Residue replacements in a nanobody directed at an endonuclease from Ignavibacteriota

The target was an endonuclease from Ignavibacteriota; the sequence used may be one domain of it: MFTVYAIKSISHKFIYVGMTTDLNERLHQHNFSFNKSTKPFKPFRLIYTEEFESSIKARIREKQLKTGVGKDFLYSLIEEG
The starting nanobody, numbered sequentially along the chain, was: EVQLQASGGGLVQAGGSLRLSCAASGRTSGVYNMAWFRQAPGKEREFVTAINLILGLTSYTDSVKGRFTISRDNAKNTVYLEMNSLKPEDTAVYYCATATKKVNLRLLVRSPDAYWGQGTQVTVSS
All structures and effects described here were computed, and none has been tested at the bench.

The first mutant carried L55E, a replacement in CDR2 of the starting nanobody. For the L55E variant, we would expect binding to be much weaker than the parent sequence's. L55 had packed against V69 of the target, whereas the model found no reliable placement for E55. A likely reason is that a charged carboxylate is a poor substitute for a greasy side chain against a valine. The starting nanobody therefore remained the parent.

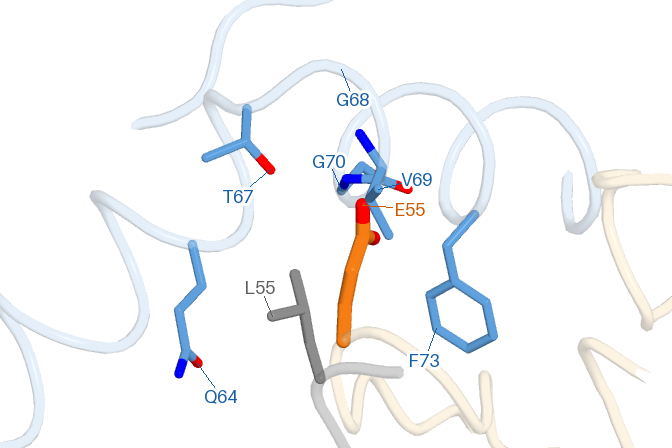
Close-up of L55E laid onto the parent's pose, with the old side chain in gray, the new one in orange and target residues, including V69 and F73, in blue. These views use one predicted model apiece and draw its polar contacts as dashes; some don't hold up in repeat predictions, and the text doesn't count them.

The next mutant carried Y32K, in CDR1. Against the target, the Y32K variant was predicted to be a better binder than the parent sequence. Neither the tyrosine nor the lysine made a lasting contact with the target, so the contacts do not account for the gain. The replacement exchanged an aromatic ring for a positive charge, but how that helped is unclear. Y32K was carried forward.

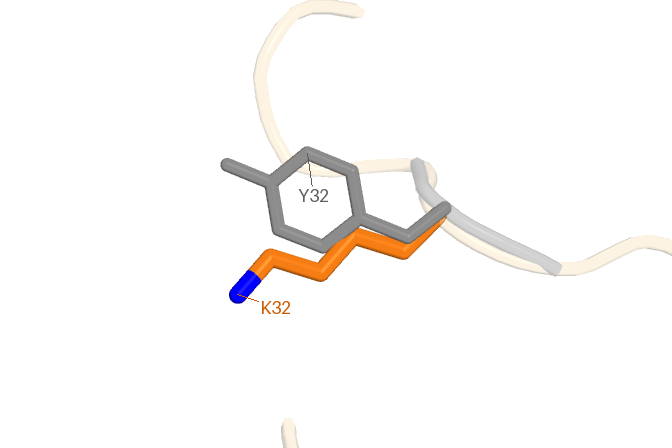
Close-up of Y32K; no target residue lies close enough to be drawn.

Two CDR2 replacements, I54E and T58P, were then combined. In the I54E/T58P variant, the predicted interaction with the target was strengthened. E54 still packed against V69, as I54 had. P58 retained the backbone hydrogen bond to Y48 and added packing against R61, which the binder's L57 now also contacted. The salt bridge between the binder's K102 and the target's D72 disappeared. The added contacts at R61 may have outweighed that loss, but the pair does not show how much each replacement contributed. Both entered the parent sequence.

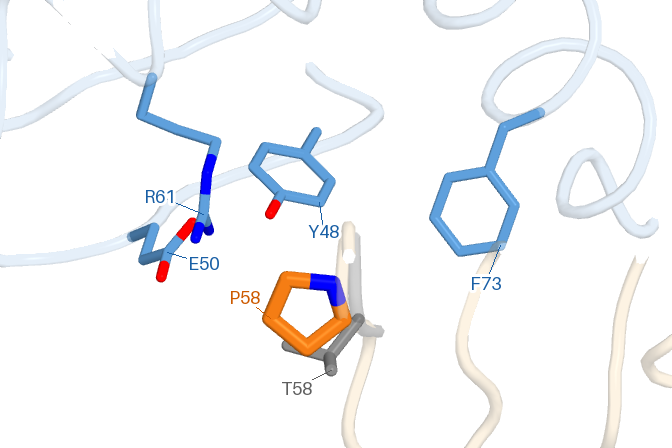
Close-up of T58P, with target residues Y48, E50, R61 and F73.

The following mutant joined P58V in CDR2 to R106Y in CDR3. For the P58V/R106Y variant, we would expect binding to be much weaker than the parent sequence's. V58 kept the backbone hydrogen bond to Y48 but lost the packing on R61. Y106 still packed on L77 but no longer made the arginine's side-chain hydrogen bond to that residue's backbone. Elsewhere, K65 lost its hydrogen bond to the backbone of T49 and L105 its packing on F73, while N33 gained contact with F73. The decline may reflect these combined losses; it cannot be assigned to one replacement. The parent was unchanged.

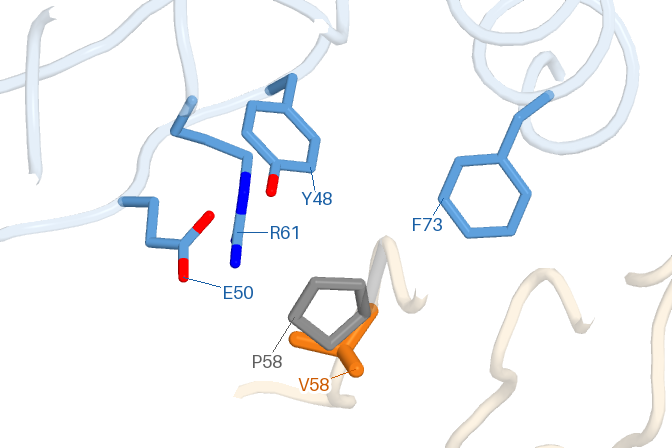
Close-up of P58V, with target residues Y48, E50, R61 and F73.

N33H, in CDR1, was paired with S59I, in CDR2. Against the target, the N33H/S59I variant was predicted to be a much worse binder than the parent sequence. This happened despite added contacts: H33 packed on F73, which N33 had only grazed, and I59 reached Y48 while keeping the serine's packing on F73 and L77. The binder's R106, however, lost its packing on L77. Larger side chains at both positions may have disturbed their surroundings, though the pair leaves the responsible change unresolved. Neither was retained.

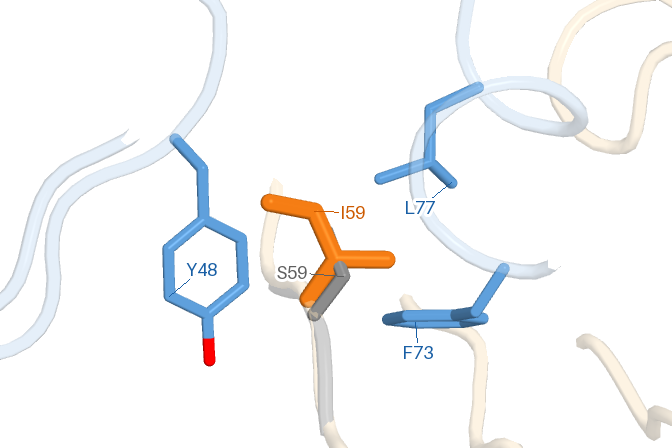
Close-up of S59I, with target residues Y48, F73 and L77.

The next mutant had a single CDR2 replacement, L57I. In the L57I variant, the interaction with the target was predicted to be greatly weakened. L57 had packed on R61, Q64, L65 and F73; I57 could not be placed with any certainty. Both side chains are hydrophobic and of equal size, so neither polarity nor bulk explains the result. L57 stayed in the parent sequence.

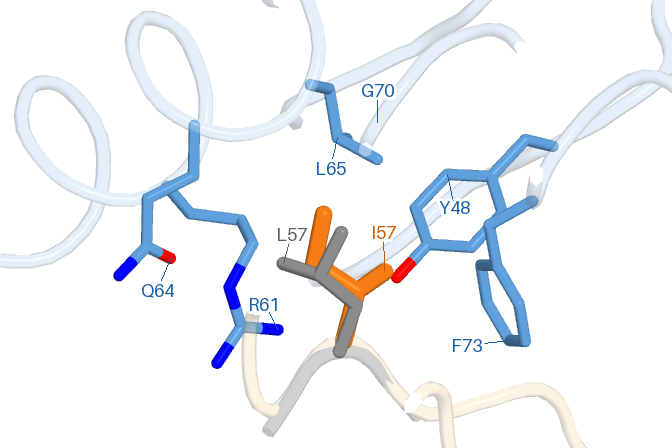
Close-up of L57I laid onto the parent's pose, with target residues including R61, Q64, L65 and F73.

N33I, in CDR1, was next combined with R106N, in CDR3. For the N33I/R106N variant, we would expect binding to be much weaker than the parent sequence's. N33 had brushed F73, while R106 had packed on L77 and hydrogen-bonded to its backbone. Neither new residue gave a dependable pose. Asparagine is shorter than arginine and uncharged, which may have contributed, but the effects of the two replacements cannot be separated. The parent was kept.

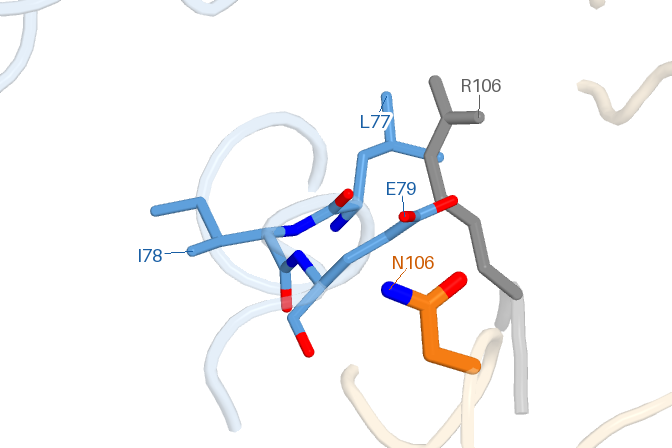
Close-up of R106N laid onto the parent's pose, with target residues L77, I78 and E79.

Position 33 was then changed alone, by N33D. Against the target, the N33D variant was predicted to be a much worse binder than the parent sequence. The light contact between N33 and F73 gave way to an uncertain placement. Aspartate is nearly the same size as asparagine, so its negative charge is the likelier cause. N33 was retained.

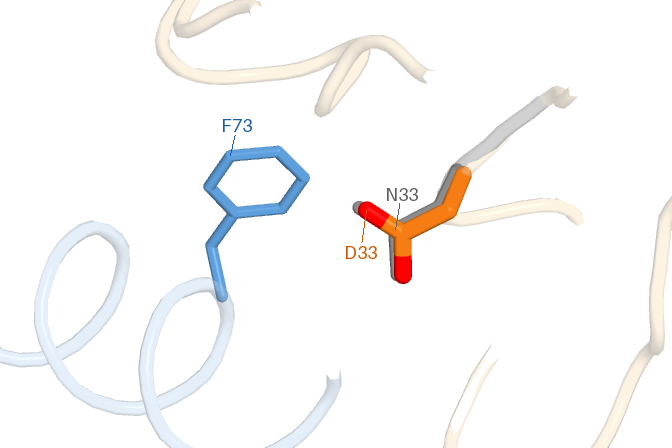
Close-up of N33D laid onto the parent's pose, with target residue F73.

Another mutant combined I51F in CDR2 with R106Y in CDR3. In the I51F/R106Y variant, the interaction with the target was predicted to be greatly weakened. I51 had made only marginal contact with F73, and R106 had held L77 through packing and a hydrogen bond to its backbone. The model supported no trustworthy position for F51 or Y106. Loss of the arginine's charge may have mattered, but the bulkier F51 could also have contributed. Both replacements were dropped.

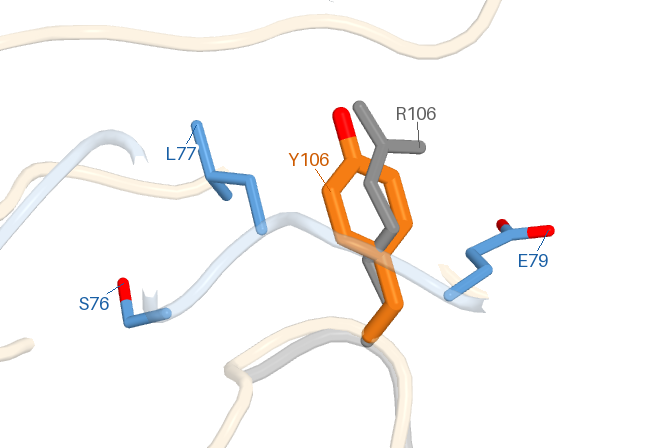
Close-up of R106Y laid onto the parent's pose, with target residues S76, L77 and E79.

Two CDR3 replacements, V103H and L105T, came next. For the V103H/L105T variant, we would expect binding to be much weaker than the parent sequence's. V103 had lain at the edge of S76. L105 had packed on F73, S76 and L77, and its backbone had hydrogen-bonded to that of S76. Neither replacement was placed convincingly. Threonine is smaller and more polar than leucine, which plausibly cost hydrophobic packing, although V103H may also have played a part. The parent did not change.

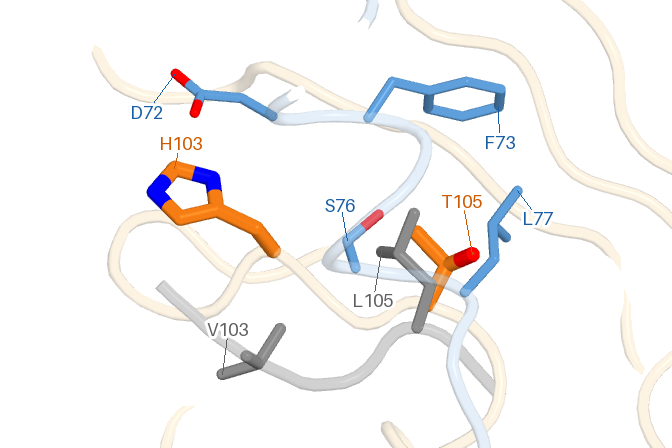
Close-up of L105T and V103H laid onto the parent's pose, with target residues D72, F73, S76 and L77.

R106I tested position 106 on its own. Against the target, the R106I variant was predicted to be a much worse binder than the parent sequence. Isoleucine cannot supply the side-chain hydrogen bond that R106 made to the backbone of L77, and it carries no charge. That probably explains at least part of the loss, since I106 had no well-defined pose. R106 was kept.

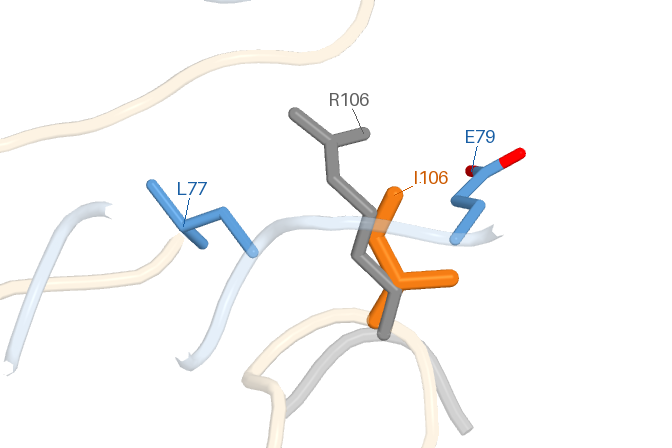
Close-up of R106I laid onto the parent's pose, with target residues L77 and E79.

E54D in CDR2 was then joined to L105F in CDR3. In the E54D/L105F variant, the interaction with the target was predicted to be greatly weakened. E54 had packed on V69, and L105 on F73, S76 and L77; the model was unsure where either new side chain would sit. Aspartate is shorter than glutamate and phenylalanine bulkier than leucine, so either could have upset the fit. The parent sequence stood.

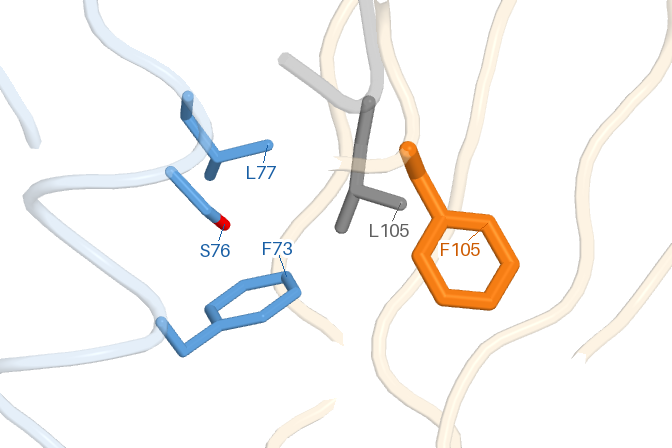
Close-up of L105F, with target residues F73, S76 and L77.

The next mutant carried L57T, in CDR2. For the L57T variant, we would expect binding to be much weaker than the parent sequence's. The leucine's packing on R61, Q64, L65 and F73 was replaced by an unreliable pose. Threonine is smaller and more polar, and so probably less able to fill this largely hydrophobic contact. L57 remained.

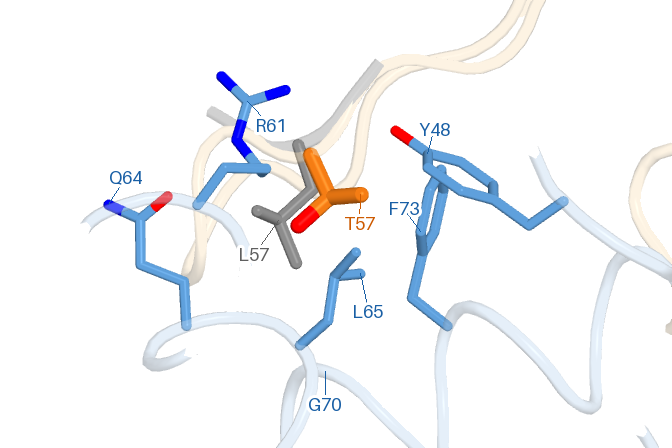
Close-up of L57T laid onto the parent's pose, with target residues including R61, Q64, L65 and F73.

L105Y changed position 105 alone, in CDR3. Against the target, the L105Y variant was predicted to be a much worse binder than the parent sequence. L105 had packed on F73, S76 and L77, but Y105 found no settled place there. The larger ring and its polar hydroxyl were probably ill suited to a site occupied by leucine. The replacement was not carried forward.

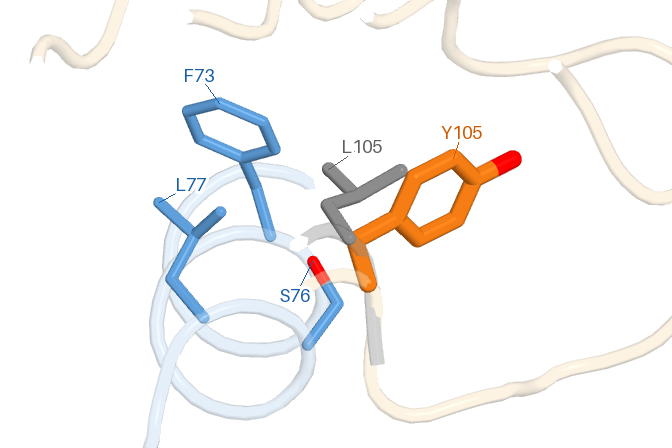
Close-up of L105Y, with target residues F73, S76 and L77.

L57I was then made again, this time together with L107R in CDR3. In the L57I/L107R variant, the predicted interaction with the target was strengthened. I57 packed on R61, Q64, L65 and F73, as L57 had, and also on Y48. The binder's N33 and A50 gained packing on F73. L107 had only skirted E79, and R107 made no lasting contact. The contacts therefore do not show why I57 was tolerated here but not alone, and L107R was never examined separately. Both replacements joined the parent sequence.

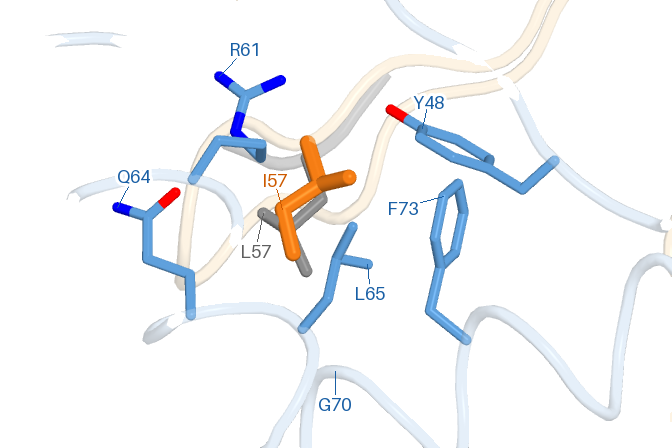
Close-up of L57I, with target residues including Y48, R61, Q64, L65 and F73.

P58T restored the starting residue at position 58 of CDR2. For the P58T variant, we would expect binding to be weaker than the parent sequence's. P58 had made a backbone hydrogen bond to Y48 and packed on E50; T58 came only marginally near Y48 and F73. The lost contacts probably explain the decline. P58 was retained.

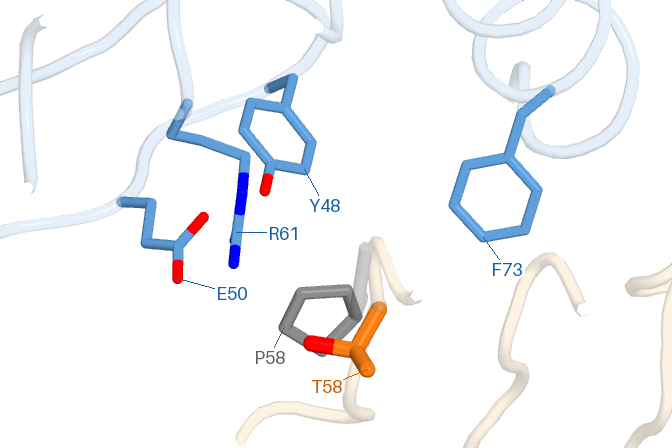
Close-up of P58T, with target residues Y48, E50, R61 and F73.

The best sequence overall was thus the L57I/L107R mutant, which also carried Y32K, I54E and T58P. It was predicted to bind far better than the starting nanobody: EVQLQASGGGLVQAGGSLRLSCAASGRTSGVKNMAWFRQAPGKEREFVTAINLELGIPSYTDSVKGRFTISRDNAKNTVYLEMNSLKPEDTAVYYCATATKKVNLRRLVRSPDAYWGQGTQVTVSS

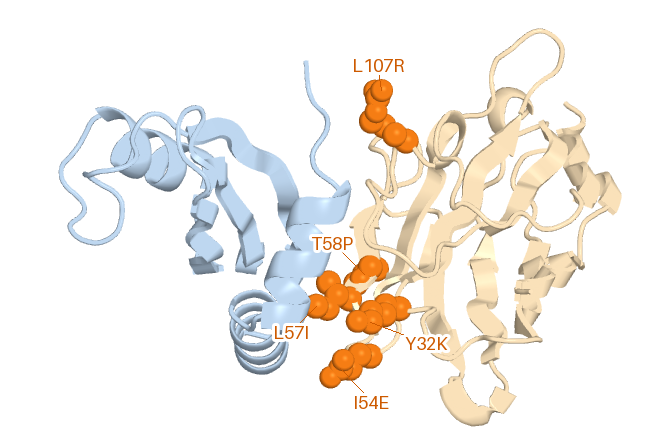
The whole final complex, with the target in pale blue, the binder in pale orange and the side chains that differ from the start as orange spheres.

For this target, the predictions favor a binder that surrounds F73 with close-fitting, mostly hydrophobic contacts. Position 105 should stay leucine, which also packs on S76 and L77: tyrosine alone was much worse, as were threonine and phenylalanine in combinations. Position 57 needs an aliphatic side chain, not threonine, but isoleucine was favorable only alongside L107R. Position 55 should remain hydrophobic near V69 and avoid glutamate. Glutamate at 54 was compatible with the same valine, though its own contribution was never isolated.

At the other edge of the site, position 106 calls for arginine, which in the final model hydrogen-bonds to the backbone of L77 and forms a salt bridge with E79. Isoleucine alone was much worse, and tyrosine and asparagine fared no better in combinations. Proline is preferred to threonine at 58, beside Y48 and E50; valine was tried only with R106Y. Asparagine should be kept at 33, where aspartate was clearly unfavorable and histidine and isoleucine appeared only in failed pairs. The unaltered N52, K65 and N104 also support the modelled interface, through packing on F73 and side-chain hydrogen bonds to T49 and the backbone of I78, respectively. Finally, added contact alone is a poor guide: N33H/S59I gained packing yet was predicted to bind much less well, while Y32K helped without touching the target.